A phenylalanine on a loop stands out in this binding site, among histidines and a run of acidic side chains. The target is a DUF5063 domain-containing protein from Planococcus, possibly a single domain of it, and the binder is a 70-residue minibinder. Every structure and binding effect described here is computed, and none is measured.

Target sequence: MRSKEVRAFVTTATTYCDFIDSHISFEEKENLSKLLKSLSQLYAKALELPEVEPKEEHSIDLKFPLPKVEFKSYNVYLEIFNPYCDTTPVKGCLEDDITDIYSEIKKGLILYEHGHELEAVWHWKFGLKMHWGEHATSAIRALQSIKSC

Starting binder: DEEDYYRYERLRDFAYRMIHAFLRNIDNLTRFERRYYARMFSRFYRRFRHHPDFRLIALLLRALELLLEQ

Here is the predicted structure of the unmutated complex.
Amino acid sequence: MRSKEVRAFVTTATTYCDFIDSHISFEEKENLSKLLKSLSQLYAKALELPEVEPKEEHSIDLKFPLPKVEFKSYNVYLEIFNPYCDTTPVKGCLEDDITDIYSEIKKGLILYEHGHELEAVWHWKFGLKMHWGEHATSAIRALQSIKSC
Amino acid sequence: DEEDYYRYERLRDFAYRMIHAFLRNIDNLTRFERRYYARMFSRFYRRFRHHPDFRLIALLLRALELLLEQ
């Protein structure tokens, strides 16, 4: 699976993970703006990923350390979990958002690097629908709102 | 810690929604979807195993049990 869309996502995903791994402080608004841009690009490129069905499972051990990120006063934000169904705000957490997105993206990068390209693309696309996509959109909304503080 | 309590609110909602999606589709899951759910429920369990929402913990353990039966 070597479509333009997959190659663009792999580049963007690698940039995201490298940025998070650089241990940049997210207390400064410049770094929060860079994070907003990186997440927005990641989400947009993920939407372009094809729907695929992998044929074989791999047996590679996909354990890796999770990044330690700090947001201090920006860490916790309010949202409505499902804006079509829920009426009571809940607390979201940027540290959880960034770490959960990183975990899903990095797992797919390891699969891709080991030649399991269909499984990687499937993993990213399924996770986008089921989990990390909502972490990304919630984090993007929260990061955009920081400019109004 | 009050911040730790609020951190789990939304993650609980994610966990419940994913469990319900799994249960609704249990008879039609591919083996790749089953692996994805197994990994995610294991991660949620590790994050929630000391949380007072025992219904969530029981549902996570039940979902993991169902994944092992197939």
């Amino acid at each position: 699976m070597r479509s333009k869309e997959v190659r663009a996502f792999v580049t963007t995903a690698t940039t995201y993970c490298d940025f998070i791994d650089s241990h940049i402080s997210f207390e400064e608004k410049e770094n929060l703006s860079k994070l907003l841009k990186s997440l927005s690009q990641l989400y947009a490129k993920a939407l372009e990923l094809p729907e695929v069905e992998p044929k074989e499972e791999h047996s590679i051990d996909l354990k890796f350390p999770l990044p330690k990120v700090e947001f201090k006063s920006y860490n916790v934000y309010l949202e409505i979990f499902n804006p079509y169904c829920d009426t009571t705000p809940v607390k979201g957490c940027l540290e959880d958002d960034i770490t959960d997105i990183y975990s899903e993206i990095k797992k797919g990068l390891i699969l891709y690097e080991h030649g399991h390209e269909l499984e990687a693309v499937w993993h990213w696309k399924f996770g986008l629908k089921m989990h990390w996509g909502e972490h990304a959109t919630s984090a993007i909304r929260a990061l955009q709102s920081i400019k109004s503080c | 810690d009050e911040e730790d309590y609020y951190r789990y609110e939304r993650l609980r909602d994610f966990a419940y929604r994913m469990i319900h999606a799994f249960l609704r589709n249990i008879d039609n899951l591919t083996r790749f979807e089953r692996r994805y759910y197994a990994r995610m429920f294991s991660r949620f369990y590790r994050r929630f195993r000391h949380h007072p929402d025992f219904r969530l913990i029981a549902l996570l353990l039940r979902a993991l049990e169902l994944l092992l039966e197939q």

The binder meets the target with two helices. Helix 1 lies across the target's F81 and the strand around K91, while helix 2 runs past its W122, F126 and E104. All mutations are in the binder, and each variant is compared with the working design, the best so far.

What happens with M18L in helix 1 and F32S in helix 2?

Result: The variant ranks far worse. L18 shifts from the target's H131 to M130. S32 keeps W122 and hydrogen-bonds to E53 but gives up the phenylalanine's packing on P54, E56 and E57. Helix 1 also loses its hold on the target's F81, which may be the greater cost.

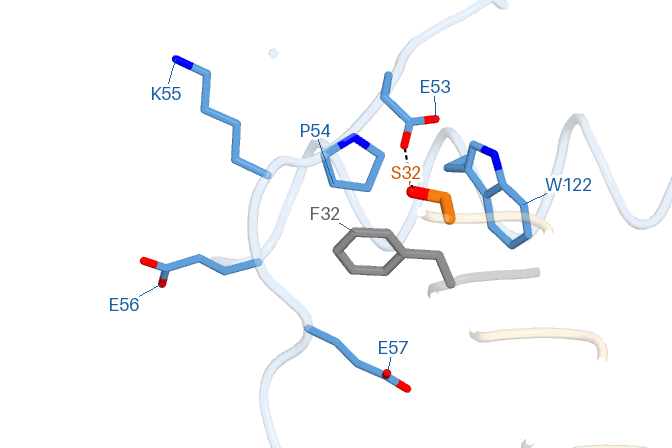
F32S near target P54, E57 and W122, with the old side chain gray, the new one orange and target residues blue. Throughout, dashed lines are the polar contacts of just the one model drawn; a bond that most other predictions lack is treated as absent in the text.

How do Y5R, Y6D and R17Y, all in helix 1, fare?

Result: Together they rank worse. Position 5 has no steady contact either way, and D6 adds a salt bridge to the target's K91. Y17 packs on F81 and M130 but cannot replace the arginine's salt bridge to E134, a plausible reason for the drop.

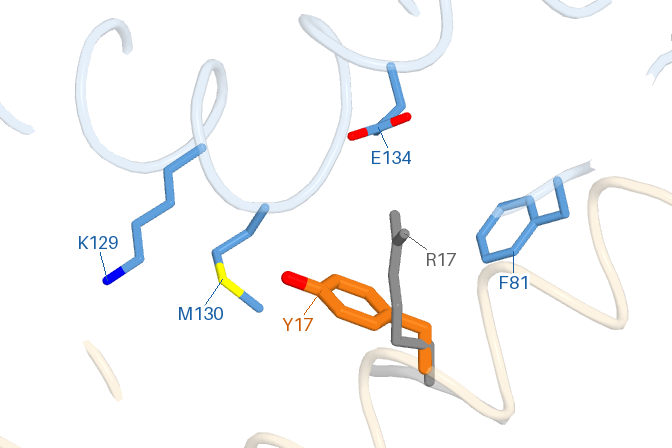
R17Y beside target F81, M130 and E134.

What about R31Y and M40L in helix 2?

Result: The ranking is far worse, and no reliable binding pose is predicted. R31 pairs with the target's E57 and hydrogen-bonds to the K55 backbone, while M40 rests on H131. Either replacement could be responsible.

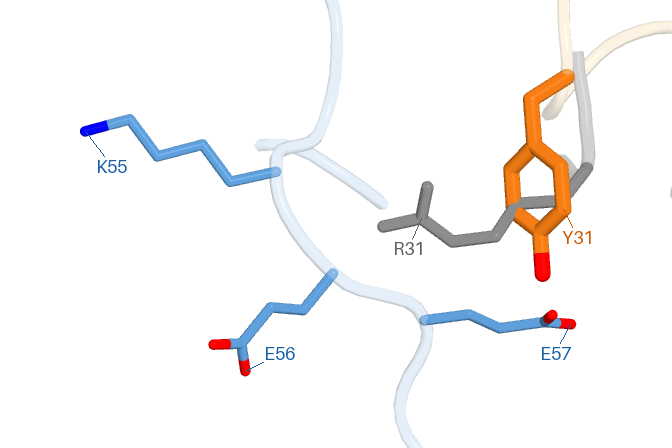
R31Y near target K55, E56 and E57.

What follows from R10Y and F32E, one in each helix?

Result: This pair ranks far worse, with an uncertain placement on the target. It removes R10's salt bridges to the target's E79 and D97. It also puts a negative charge where F32 touches the target's E56 and E57, which may cause repulsion.

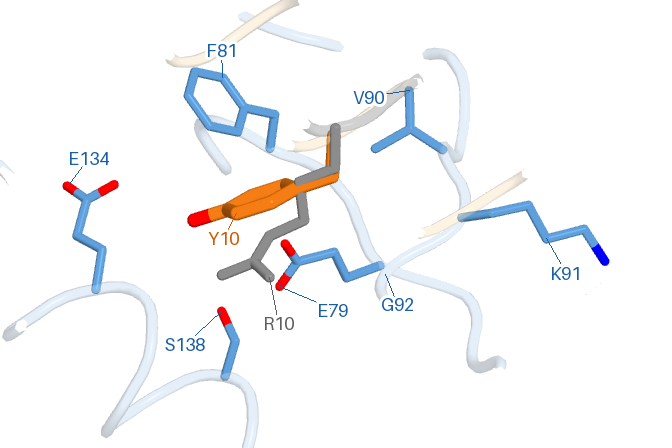
R10Y laid onto the working design's pose, near target E79, F81 and S138.

How does R17Y do alongside R39L in helix 2?

Result: It ranks worse. Y17 again trades the salt bridge with the target's E134 for packing on M130. L39 loses the arginine's contacts with E104 and K107. Both variants containing R17Y fall back, which suggests that the E134 pairing matters.

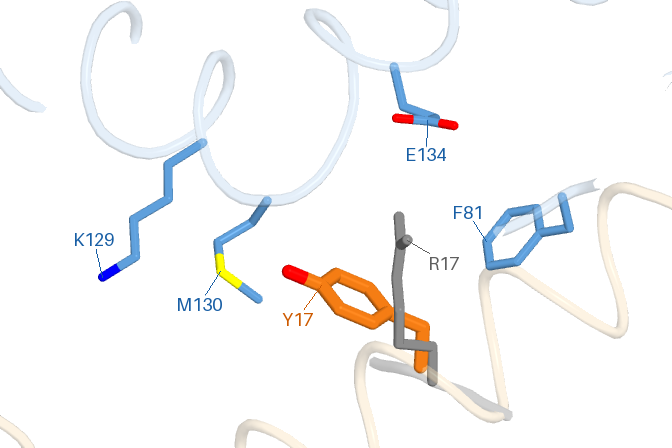
R17Y among target F81, M130 and E134.

What do Y6R and R7M in helix 1 do with R35F in helix 2?

Result: The combination ranks far worse and yields no dependable pose. Salt bridges from R7 to the target's E95 and from R35 to E119 become impossible. An arginine also replaces the tyrosine lying against the target's K91, perhaps setting like charges together.

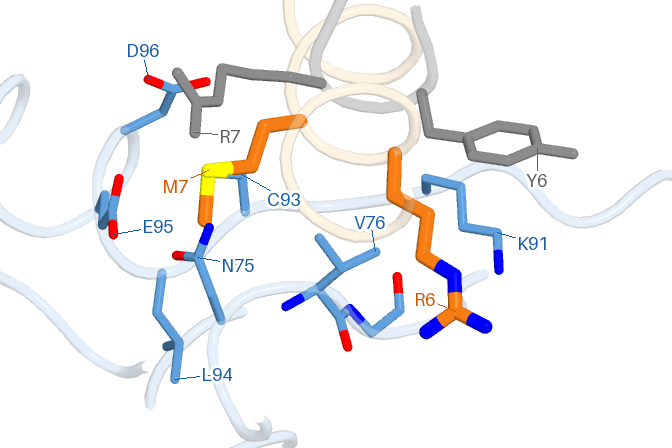
Y6R and R7M laid onto the working design's pose, near target K91, C93 and E95.

And R7K in helix 1 with E33Y in helix 2?

Result: These rank far worse. K7 touches the target's C93 in place of the salt bridge to E95. Y33 keeps W122 and F126 and adds a hydrogen bond to E53, while the binder's R31 lets go of the K55 backbone. Such modest shifts do not explain so large a fall.

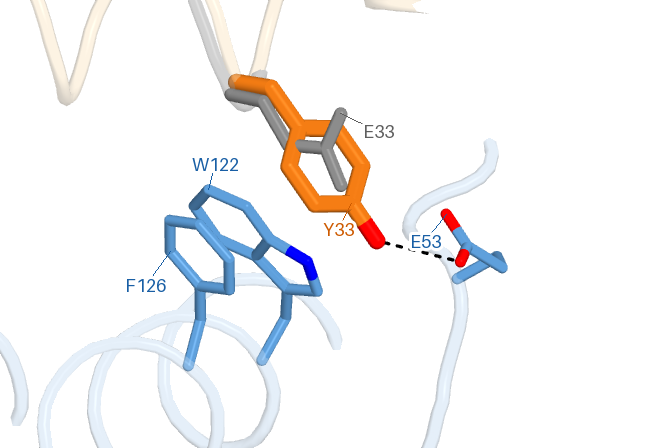
E33Y beside target E53, W122 and F126.

Where do the helix 1 neighbours E9Q and R10Y place?

Result: They rank worse. Q9 stays on the target's V90 but loses its hydrogen bond to the K91 backbone. Y10 packs on F81 and H135 and hydrogen-bonds to S138 and the E134 backbone, without the arginine's salt bridges. The binder's R7 also parts from E95, so the cost may be spread over several positions.

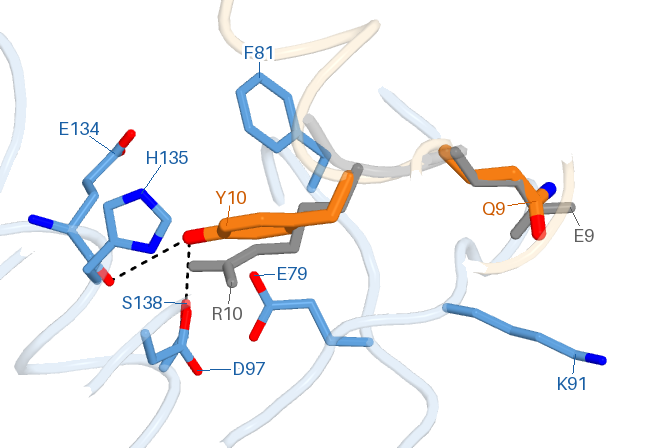
E9Q and R10Y near target E79, F81, K91 and S138.

What comes of combining Y6D and R39L?

Result: The ranking is about the same. D6 only grazes the target's K91, and L39 hardly reaches K107. Neither original side chain seems essential, perhaps because R39's attraction to E104 is offset by the nearby positive K107. This also points to R17Y as the likelier cause of the earlier drops with these mutations.

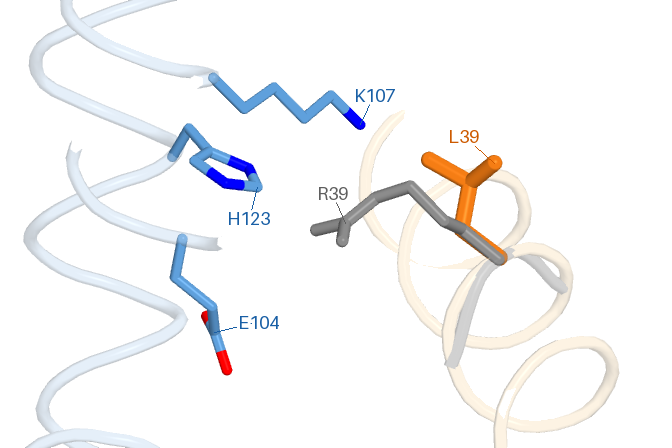
R39L near target E104, K107 and H123.

How do glutamates fare in helix 1, as Y6E and R10E?

Result: The variant ranks far worse, and its binding position is unresolved. Since an acid at position 6 is tolerated in the previous variant, suspicion falls on E10, which would face the target's acidic E79 and D97.

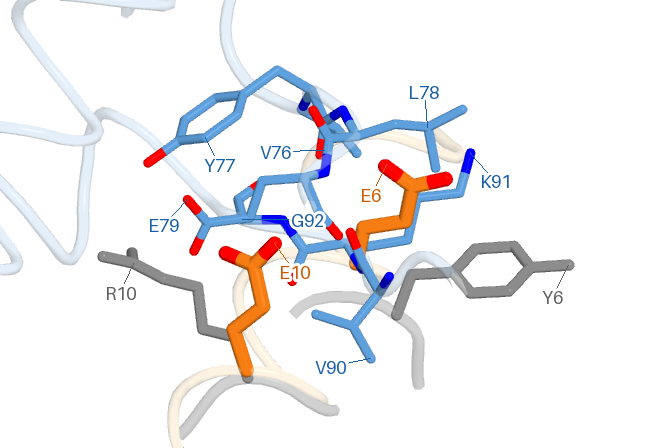
Y6E and R10E laid onto the working design's pose, near target E79, V90 and K91.

What is the effect of Y6R with F44L in helix 2?

Result: Far worse is the ranking here, with no trustworthy pose. F44 only brushes the target's H131, though it may support the binder's own fold. Both variants with Y6R lose their pose, consistent with repulsion from the target's K91, but neither isolates it.

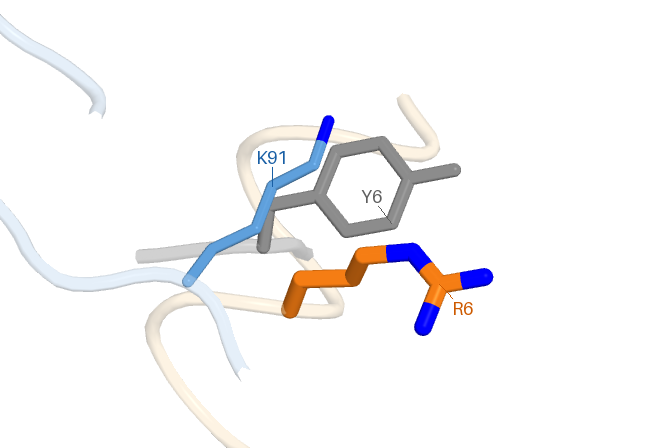
Y6R beside target K91.

What if helix 2 takes R35Y, Y36K and R43K?

Result: It ranks far worse, and the complex cannot be modelled with confidence. Y36 normally nests among the target's W122, H123, F126 and G127 and hydrogen-bonds to E104, a role lysine probably fills poorly. R35's salt bridge to E119 also goes, and R43's pairings with D100 and E104 may suffer.

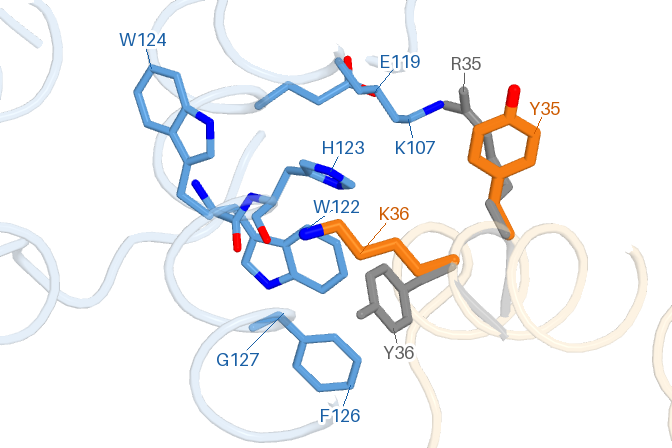
R35Y and Y36K laid onto the working design's pose, near target E119, W122 and F126.

How does M18Q in helix 1 fare with R39A and F44M in helix 2?

Result: The rank is essentially unchanged. Q18 swaps packing on the target's H131 for a hydrogen bond to the M130 backbone, while A39 and M44 make no lasting contact. R39 again looks dispensable. Some packing on F81 is lost without an evident net cost, and the starting binder remains the working design.

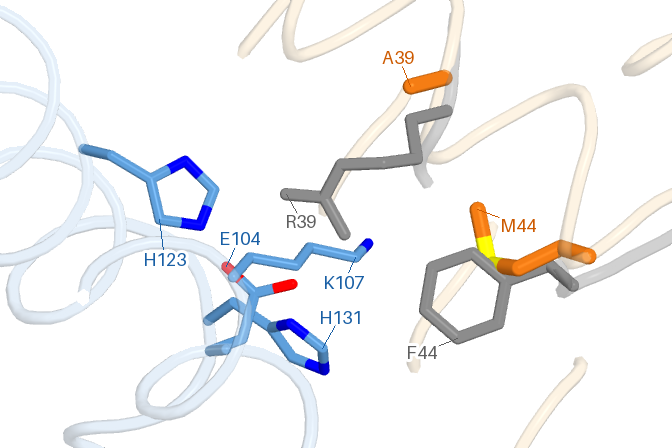
R39A and F44M near target E104, K107 and H131.

What happens with D13L in helix 1 plus F32S and R39D in helix 2?

Result: This variant ranks better and becomes the working design, carrying all three mutations forward. L13 offers the target's F81 a nonpolar partner in place of a charge. D39 turns a like-charge encounter with K107 into a salt bridge. S32 retains only W122, and since it also appears in a far worse variant, the other two mutations are likelier sources of the gain.

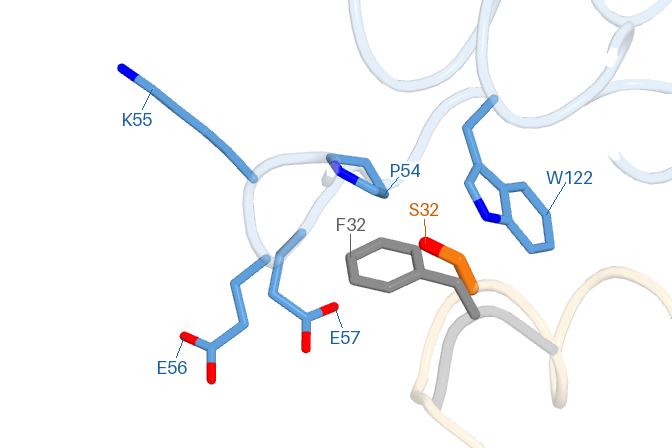
F32S beside target P54, E57 and W122.

What do L13R in helix 1 and R31M and D39E in helix 2 bring?

Result: They rank about level with the working design, which stays as it is. R13 still packs on the target's F81 and adds a salt bridge to D86, and E39 preserves the pairing with K107. M31 loses E57, so gains and losses may cancel.

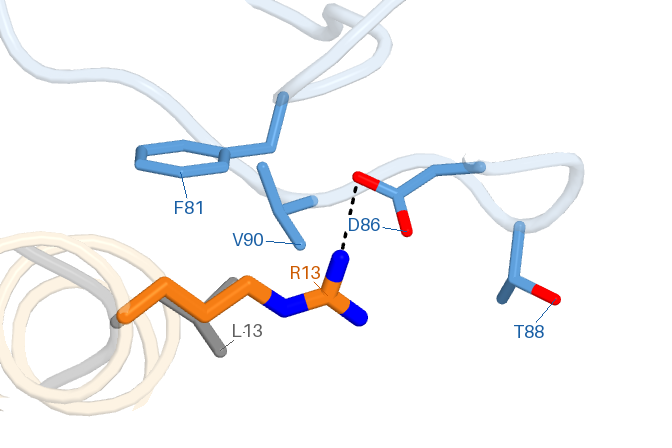
L13R near target F81, D86 and V90.

How do R7I and M18Q in helix 1 compare?

Result: There is little difference in rank, and neither is kept. I7 exchanges salt bridges to the target's E95 and D96 for packing on V76, still touching C93. Q18 again leaves H131 for the M130 backbone. Both positions seem to accept more than one chemistry.

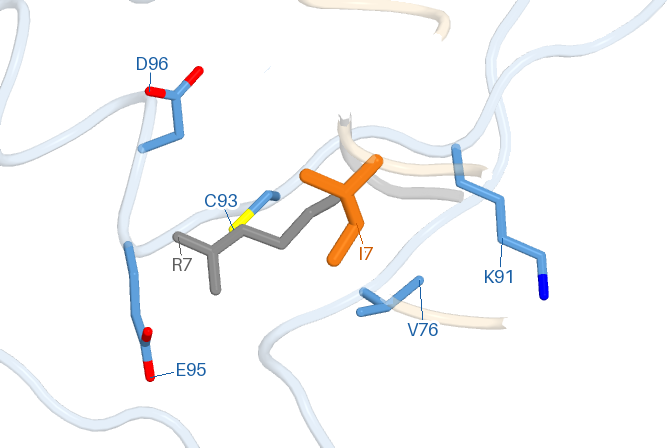
R7I among target V76, C93, E95 and D96.

What about R10Y with its helix 1 neighbour L11Q?

Result: The pair ranks better and joins the working design. Y10 gives up salt bridges to the target's E79 and D97, but hydrogen-bonds to Y77 and D97 and packs against F81, G92, C93, D96 and H135. Q11 replaces a leucine lying on the acidic D96 with an amide that hydrogen-bonds to D96 and D100. The binder's Y6 also gains N75, V76 and C93. R10Y appears in two poorer variants, so its value probably depends on the surrounding residues.

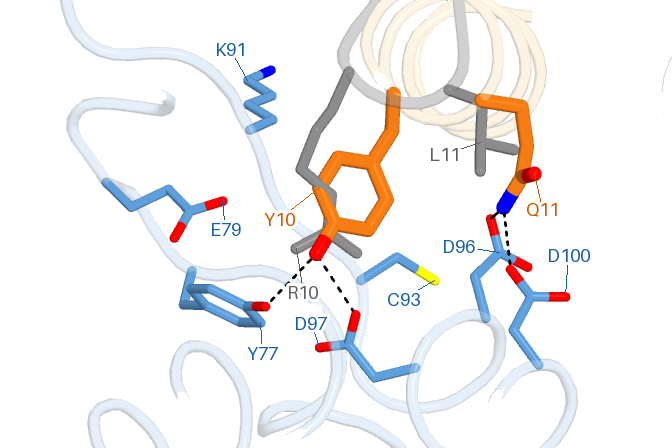
R10Y and L11Q near target Y77, D96, D97 and D100.

The best design overall carries R10Y, L11Q, D13L, F32S and R39D. It ranks far better than the start, and its interface is predicted with confidence.

Final binder: DEEDYYRYEYQRLFAYRMIHAFLRNIDNLTRSERRYYADMFSRFYRRFRHHPDFRLIALLLRALELLLEQ

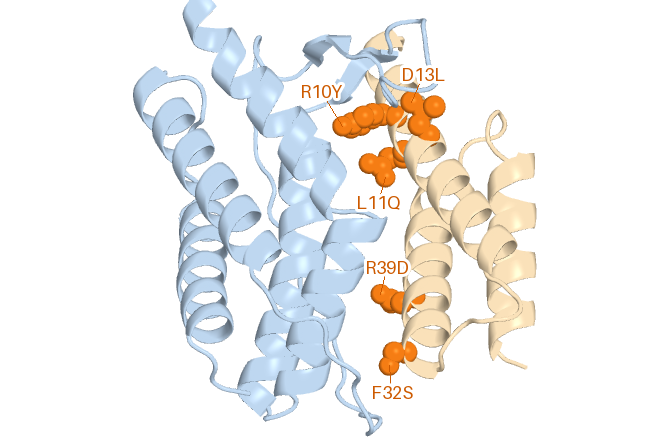
The final complex, with the target pale blue, the binder pale orange and side chains that differ from the start as orange spheres.

So what does this target want from a binder?

On helix 1, the predictions favor covering the target's F81 with the binder's Y10, L13 and F14, although arginine also serves at 13. They favor tyrosine at 10 together with glutamine at 11, whose hydrogen bonds suit the acidic D96, D97 and D100. They also favor keeping R17 paired with the target's E134.

On helix 2, the favored arrangement has Y36 against the target's W122, H123 and F126, with Y37 and M40 covering M130 and H131. An acid at 39 suits the target's K107, and R47 complements D100. Binder positions 7 and 18 appear more forgiving.

The predictions argue against arginine at 6 beside the target's K91, and against glutamate at 10 or 32 beside its acidic residues. Tyrosine at 17 and lysine at 36 also accompany poorer ranks. Each of these preferences is inferred from mutations made in combination.